# Designing a minibinder against a Kouleothrix SCP domain-containing protein

The chemical problem at this site is to satisfy an exposed strand edge, with its backbone hydrogen-bonding groups, while also covering a hydrophobic patch and meeting the polar loops and helix nearby. The target is an SCP domain-containing protein from Kouleothrix, and the sequence used may be a single domain of it. All structures and outcomes here are computed rather than measured, with a model's scoring of the interface standing in for binding.

Target sequence: MAGAQNTAALHHVYVPLAQASTPAPSPEQQVLALINQARRDNGCNVDLVMSDKLTNAAYGHSRDMALNNYFSHTGSDGSTMITRVQAQGYSFSWLAENIAAGYSTPKDAVDGWMNSSGHRANILNCNLRETGIGYYYQGDDQPNVHLDGGSMGGPYGYYWTQDFGTP

Starting binder, 87 residues: MSLRERIEELKRELQREVRELVERFERKNKGKKKKRKKIRIMISFDVPGEEDPVNVELEFPEELLPEVVKLLKAFQERYRKAVEEAQ

Predicted structure:
């Protein structure tokens, strides 16, 4: 079957250079794209721009939740979203935060937020200009994740934080 | 009173406390013409067993940010306890 060998050779030749040199989007980049699409679909024509400072705060919080086995807007050190972004040197006139756990894909996390009125309102607030997205996966996430009020959940494995701001 | 109603009451208490700070600040600074940067904060707090969180929105002059952070930390502790008591 000479066609099979020729098909293999064609695969080597047909790699578009631009796509071959472009890494696959990270989970954070995928969330950003989905969030900006949701904003446009709902009448906000201002795309959020990724901020390193907001992303550092968001990643730190997602990692903190996973490593310290809890799910809350309150950090294990008592931090708030305000103090976490201040620690990164971020100055703001608007600030908002969404968190999620247990969603293994960017799409599922964004869909979860969009199906919740408060989280949806943060995403669709067209006065927000910048965002940071923190994804943390803990494959060996422990059971009995501490929730607000002392109840237990999880294990979740996947932790997501999105901070939104406007300088 | 349902858990949601308790959390909504805590939200109203926080918003009242922030409003009182703003009013005091504005009285102290009455007559100054300089425009002041306003800070807006939007945070969602889950209500166990419900899809919709309680949304907390605050607005205040930038100068009050340290005091509002203290109030927000106290609110977060009261929220945590209210959820705990309902469990």
């Amino acid at each position: 079957m000479a066609g099979a060998q020729n098909t293999a050779a064609l695969h080597h030749v047909y790699v578009p250079l631009a796509q071959a040199s472009t890494p696959a989007p990270s989970p954070e980049q995928q969330v950003l794209a989905l969030i900006n699409q949701a904003r446009r679909d709902n009448g906000c024509n201002v795309d959020l721009v990724m901020s390193d400072k907001l992303t550092n705060a968001a990643y730190g919080h997602s990692r903190d939740m996973a490593l310290n086995n809890y799910f809350s807007h309150t950090g294990s050190d008592g931090s708030t979203m305000i103090t976490r972004v201040q620690a990164q040197g971020y100055s703001f006139s608007w600030l908002a935060e969404n968190i999620a756990a247990g969603y293994s894909t960017p799409k599922d996390a964004v869909d979860g937020w969009m199906n919740s009125s408060g989280h949806r309102a943060n995403i669709l607030n067209c006065n927000l200009r910048e965002t940071g997205i923190g994804y943390y996966y803990q494959g060996d996430d422990q059971p009995n994740v501490h929730l607000d009020g002392g109840s237990m959940g999880g294990p979740y494995g996947y932790y997501w934080t999105q901070d939104f701001g406007t300088p | 009173m349902s858990l949601r109603e308790r959390i909504e009451e805590l939200k109203r208490e926080l918003q009242r406390e922030v409003r009182e700070l703003v009013e005091r600040f504005e009285r102290k600074n009455k007559g100054k013409k300089k425009k002041r940067k306003k800070i807006r904060i939007m945070i969602s707090f889950d209500v166990p067993g419900e899809e919709d969180p309680v949304n907390v929105e605050l607005e205040f002059p930038e100068e009050l940010l340290p005091e509002v952070v203290k109030l927000l930390k106290a609110f977060q502790e009261r929220y945590r306890k209210a959820v705990e008591e309902a469990q």

In the starting model, the binder's first strand pairs with the target's backbone at Ser93 and Leu95. Its second helix runs from target Ile82 and Phe92, past Thr80 and Thr74, to the loop holding Asp148 and Gly149. Each variant is made from the current lead and compared with it, beginning with this design.

## Asp52 to Glu

Swapping binder Asp52 to Glu leaves the score about level. In this loop, Asp hydrogen-bonds to target Ser117. Glu, one carbon longer, keeps that bond, adds another to the serine's backbone and rests against the residue, while binder Leu65 loses touch with target Phe92. Either acid seems able to serve the serine, and the starting design remains the current lead.

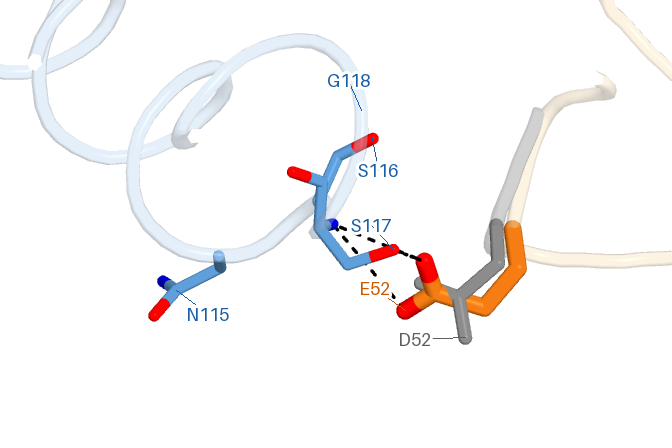
Binder Asp52 to Glu near target Ser116, Ser117 and Gly118, with the old side chain in gray, the new one in orange and the target's residues in blue. Dashes in these pictures mark polar contacts in a single prediction; the text goes by what most predictions agree on, which may be fewer bonds.

## Leu65 to Tyr and Arg80 to Gln

The variant combining Leu65 to Tyr and Arg80 to Gln ranks lower. Both positions are on the second helix, where Leu65 sits against target Ile82 and Phe92 and Arg80 only grazes target Gly149. The model cannot place the variant reliably, so there are no new contacts to interpret. A bulky phenol may fit poorly where leucine was, but the two effects cannot be separated. Neither swap is kept.

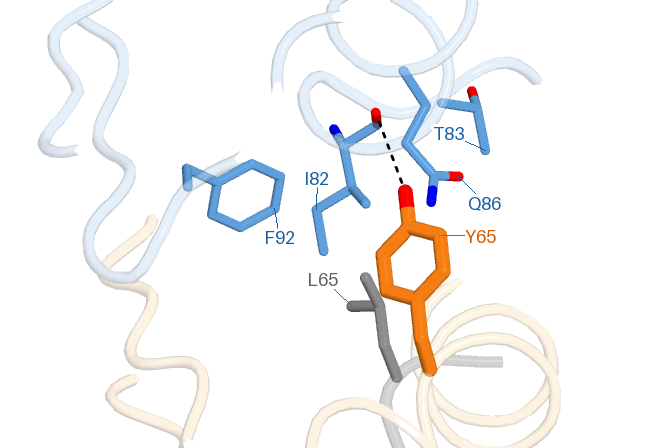
Binder Leu65 to Tyr, with target Ile82, Thr83, Gln86 and Phe92.

## Arg80 to Glu

With Arg80 to Glu, the prediction hardly moves. The faint contact with target Gly149 gives way to contact with target Asp148, bringing two negative charges together, and binder Leu72 leaves target Thr80. Like charges should repel, so the tolerance may mean that water screens this spot. Arg80 stays.

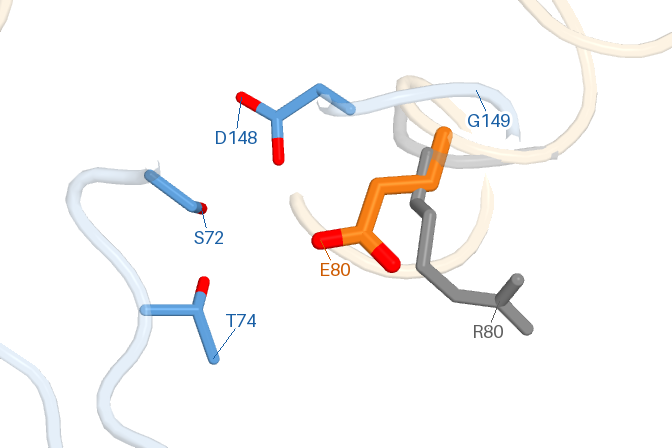
Binder Arg80 to Glu, with target Thr74, Asp148 and Gly149.

## Ile43 to Leu

Ile43 to Leu ranks about the same as the current lead. On the first strand, Ile touches target His73 and Met81, whereas Leu, which branches farther from the backbone, reaches only Met81. Hydrophobic cover for the methionine may be enough here. The swap is not carried forward.

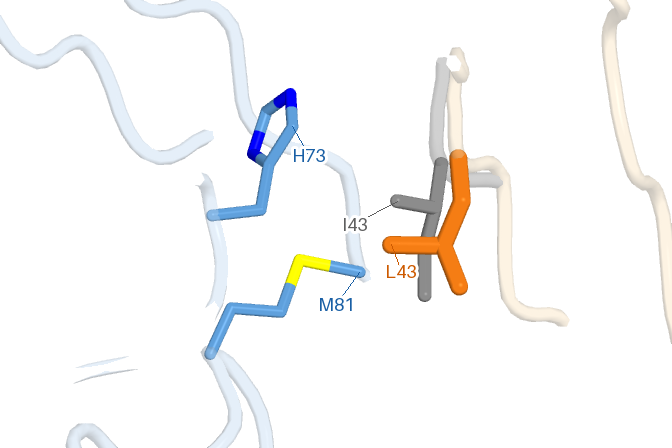
Binder Ile43 to Leu, with target His73 and Met81.

## Met42 to Arg

The score is essentially unchanged by Met42 to Arg. This first-strand methionine lies across target Trp94, Ala96, Asn122 and Asn125. Arg gives up that packing and instead hydrogen-bonds to Asn122 and the backbone of Gly118, while the backbone pairing with target Leu95 survives. The polar gains plausibly offset the lost packing, and Met42 is retained.

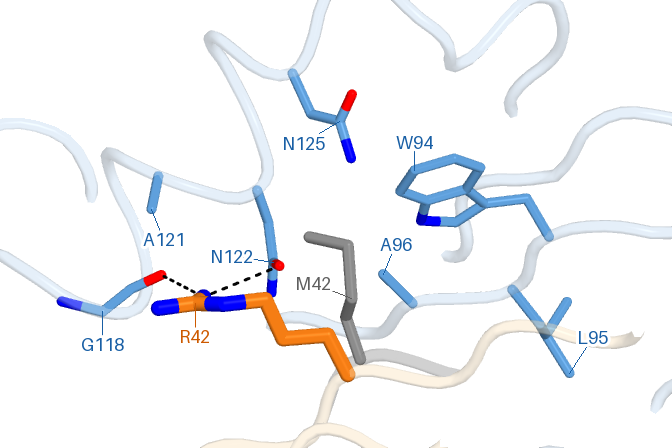
Binder Met42 to Arg, with target Trp94, Leu95, Ala96, Gly118, Asn122 and Asn125.

## Leu65 to Phe

Leu65 to Phe comes out behind in the prediction. The ring meets target Ile82 and Phe92 just as leucine does, and contacts even appear elsewhere, between binder Ser44 and target Gly118 and between binder Val69 and target Thr83. The contacts do not explain the drop, although it fits the idea that aromatic bulk is awkward here. Leu65 stays.

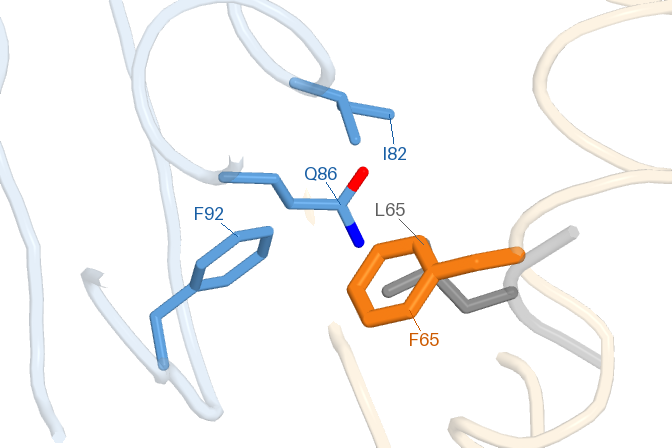
Binder Leu65 to Phe, with target Ile82, Gln86 and Phe92.

## Asn55 to Arg

Asn55 to Arg scores above the current lead. From the binder's second strand, the short Asn only brushes target Gly118. Arg extends along that target helix, lying against Ala121 and hydrogen-bonding to both the Gly118 backbone and Asn122. The gain probably comes from pairing a long carbon chain with a tip that donates several hydrogen bonds. This variant becomes the current lead.

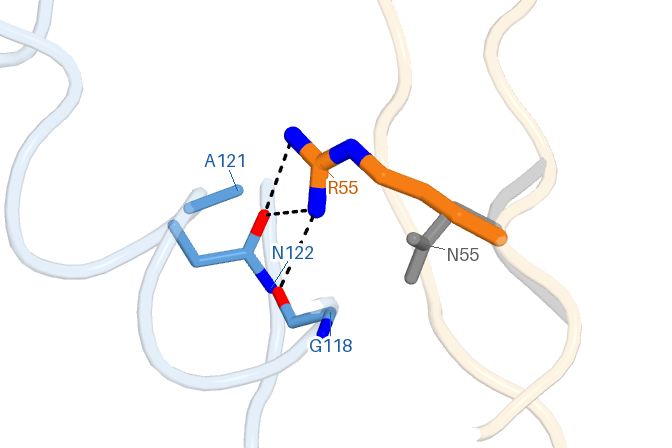
Binder Asn55 to Arg, with target Gly118, Ala121 and Asn122.

## Lys30 to Arg and Val69 to Thr

Together, Lys30 to Arg and Val69 to Thr are superior by the score. Loop position 30 has no lasting contact with the target as either residue. On the second helix, Thr69 has a shape similar to valine's, with a hydroxyl replacing one methyl, and keeps the contact with target Ile82. Binder Leu72 now also meets Ile82, while binder Pro53 leaves target Gly118. These small shifts offer no clear explanation, and neither swap can be credited alone. Both enter the current lead.

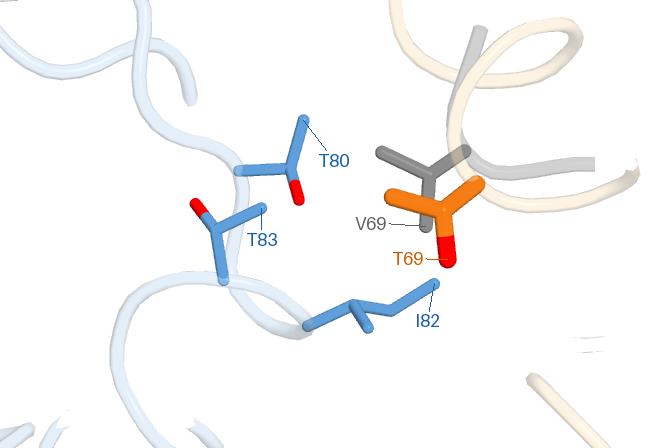
Binder Val69 to Thr, with target Thr80, Ile82 and Thr83.

## Arg55 to Glu

The variant with Arg55 to Glu ranks far lower. Glu touches target Gly118 and still bonds to its backbone, but the Ala121 contact and the Asn122 hydrogen bond are gone. A new backbone bond between binder Glu84 and target Gly149 does not make up the difference. The shorter, acidic side chain seems unable to span the helix as Arg does, so Arg55 stays.

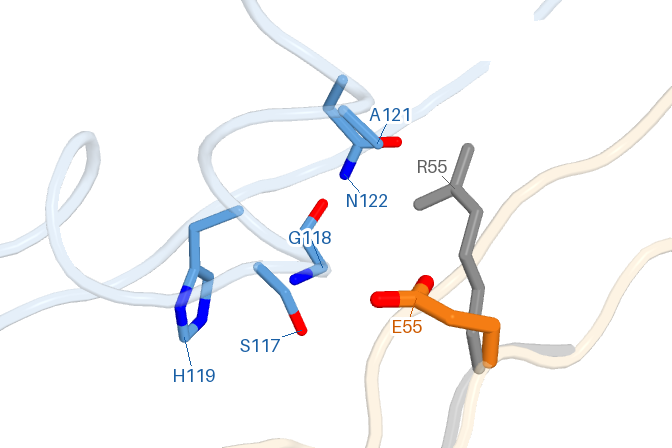
Binder Arg55 to Glu, with target Ser117, Gly118, Ala121 and Asn122.

## Gln76 to Met

Gln76 to Met comes out ahead. On the second helix, Gln hydrogen-bonds to target Thr74. Met trades that bond for packing against both His73 and Thr74, while binder Leu72 loses its contact with target Ile82. A flexible, nonpolar chain may suit this loop because it can follow the surface without the cost of stripping water from an amide. Met76 joins the current lead.

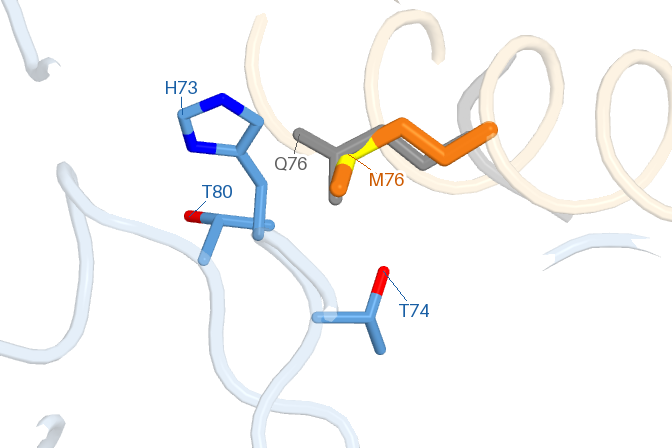
Binder Gln76 to Met, with target His73, Thr74 and Thr80.

## Lys37 to Arg and Met76 to Leu

Pairing Lys37 to Arg with Met76 to Leu scores far below the current lead. Lys37, in the loop before the first strand, hydrogen-bonds to the backbone of target Phe92 and leans on Ser93, whereas Arg only skims those residues and Pro167. Leu76 loses methionine's hold on target His73 and makes just glancing contact with Thr74 and Thr80. Both positions loosen, so this variant alone cannot assign the loss. It is discarded.

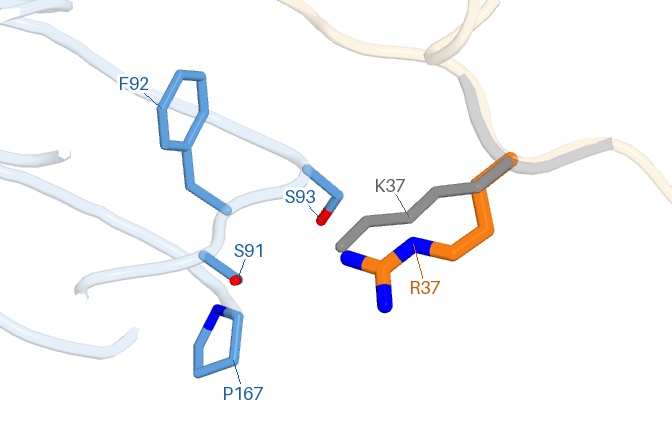
Binder Lys37 to Arg, with target Phe92, Ser93 and Pro167.

## Ser44 to Asp

Ser44 to Asp is greatly inferior by the score. This first-strand serine bonds through its backbone to target His73 and nestles against Gly118. Asp keeps the Gly118 contact and bonds to the backbone of target His119, but the His73 bond disappears and binder Arg55 comes away from target Ala121. A larger, charged group may disturb both neighboring interactions. Ser44 is retained.

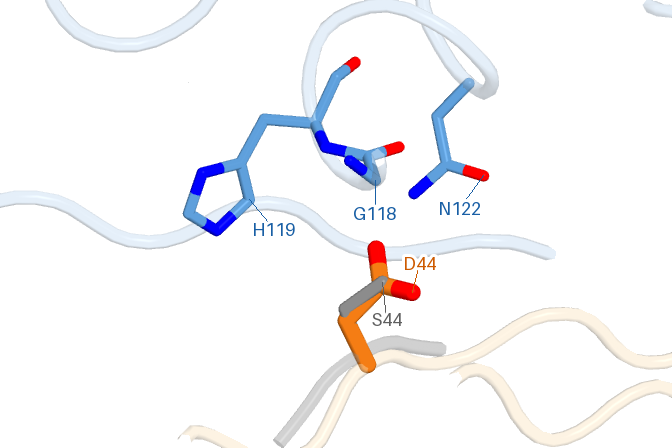
Binder Ser44 to Asp, with target Gly118, His119 and Asn122.

## Ser44 to His and Leu65 to Thr

Ser44 to His with Leu65 to Thr falls far behind in the prediction. His44 touches target Gly118 and bonds to its backbone and to Asn122, the same partners that binder Arg55 uses. As with Asp44, the His73 bond and the contact between Arg55 and Ala121 are lost. The smaller Thr65 gives up target Phe92 and scarcely reaches Ile82 and Gln86, though binder Lys37 gains contact with Phe92. Crowding at 44, underfilling at 65 or both could be responsible, and neither swap is kept.

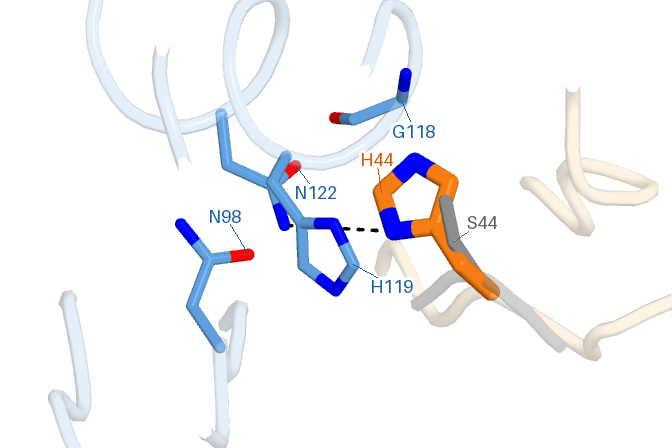
Binder Ser44 to His, with target Gly118, His119 and Asn122.

## Arg55 to Met

The score drops steeply with Arg55 to Met. Methionine rests on target Gly118, but it loses both hydrogen bonds and the contact with Ala121. Together with the Asn and Glu results, this suggests that the position needs reach and hydrogen-bond donors in one side chain. The current lead is unchanged.

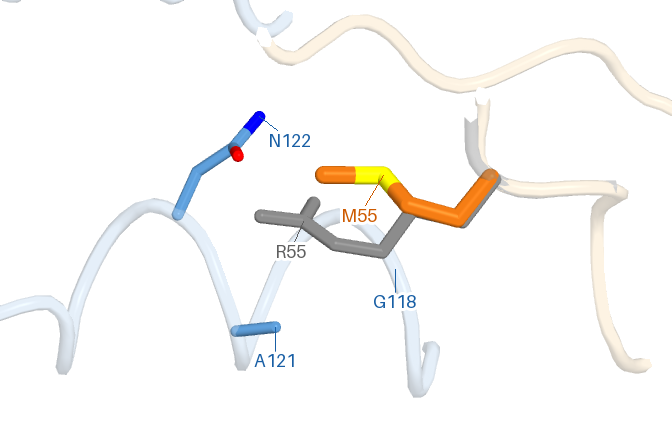
Binder Arg55 to Met, with target Gly118, Ala121 and Asn122.

## Lys37 to Arg

On its own, Lys37 to Arg scores on a par with the current lead. Arg preserves the bond to the backbone of target Phe92 and adds one to that of Pro167, while giving up the Ser93 contact. Either basic residue appears acceptable, which points to Leu76, alone or in combination, as the source of the paired variant's large loss. Lys37 stays.

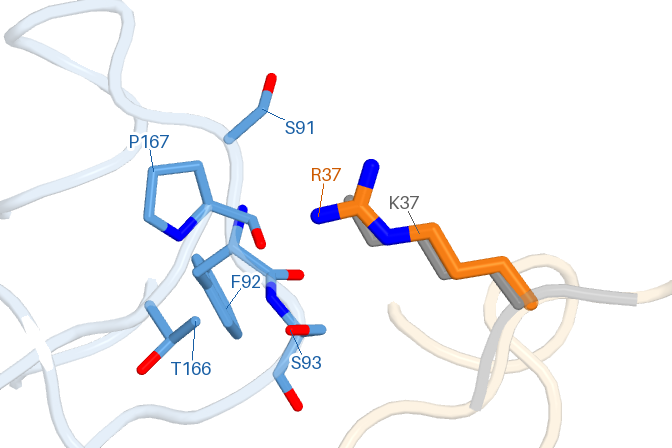
Binder Lys37 to Arg, with target Phe92, Ser93 and Pro167.

## Arg55 to Glu

Made in the current lead, which now carries Met76, Arg55 to Glu ranks much lower. Glu again holds only target Gly118, by packing and a bond to its backbone, and leaves Ala121 and Asn122 unattended. The same pattern in two backgrounds strengthens the inference that those farther contacts matter. Arg55 is kept.

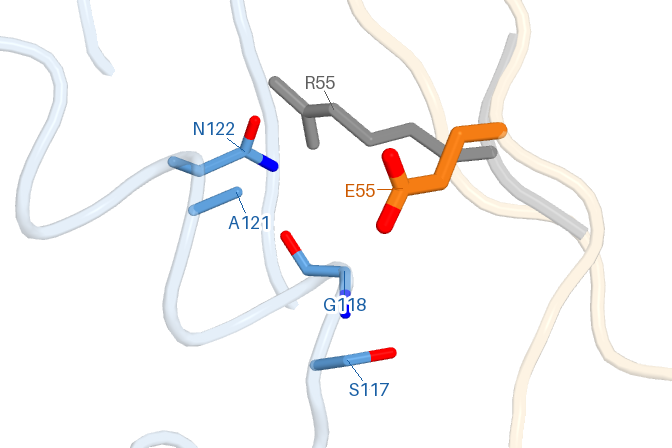
Binder Arg55 to Glu, with target Ser117, Gly118, Ala121 and Asn122.

## Ile39 to Ala

Ile39 to Ala makes no appreciable difference to the ranking. On the first strand, Ile lies against target Phe92, while Ala makes only slight contact with Phe92 and Ser93. Binder Ile41 also loses its contact with target Leu95. Other binder residues cover Phe92, which may be why the trimming is tolerated. The swap is not adopted.

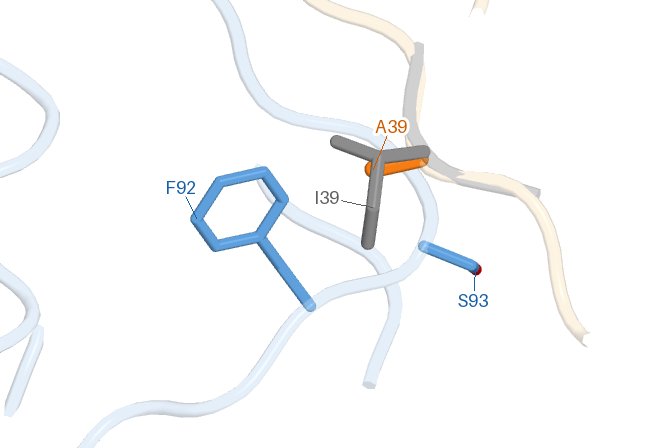
Binder Ile39 to Ala, with target Phe92 and Ser93.

## What this target wants from a binder

The best design carries Lys30 to Arg, Asn55 to Arg, Val69 to Thr and Gln76 to Met. It ranks far above the start, and its interface is predicted with confidence.

Final binder: MSLRERIEELKRELQREVRELVERFERKNRGKKKKRKKIRIMISFDVPGEEDPVRVELEFPEELLPEVTKLLKAFMERYRKAVEEAQ

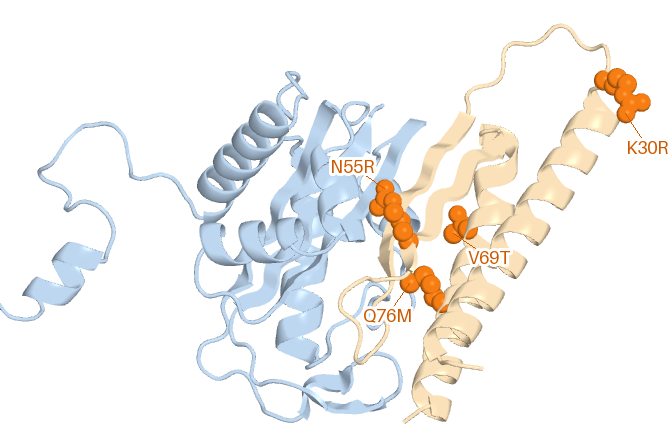
The final complex, with the target in pale blue, the binder in pale orange and the side chains that differ from the start as orange spheres.

The predictions favor a strand that pairs with target Ser93 and Leu95, here through the backbones of binder Arg40 and Met42. Beside it, binder Ile41, Ile43 and Leu65 cover the hydrophobic patch of target Met81, Ile82 and Phe92, with Thr69 also meeting Ile82. Position 65 does best with a medium-sized aliphatic side chain. Phe ranks lower, as do Tyr and Thr, though those two appear only alongside other swaps.

At the target helix, the predictions favor Arg at binder position 55, spanning Gly118, Ala121 and Asn122, and a small Ser at 44. At position 76 they favor flexible, nonpolar Met against target His73 and Thr74. Binder positions 37, 39, 42, 43, 52 and 80 each tolerate the single swap tried.

The swaps to avoid are Glu or Met at 55, Asp and possibly His at 44, aromatic rings at 65 and probably Leu at 76. A new hydrogen bond is not enough to improve the prediction, especially when it comes at the expense of contacts already in place.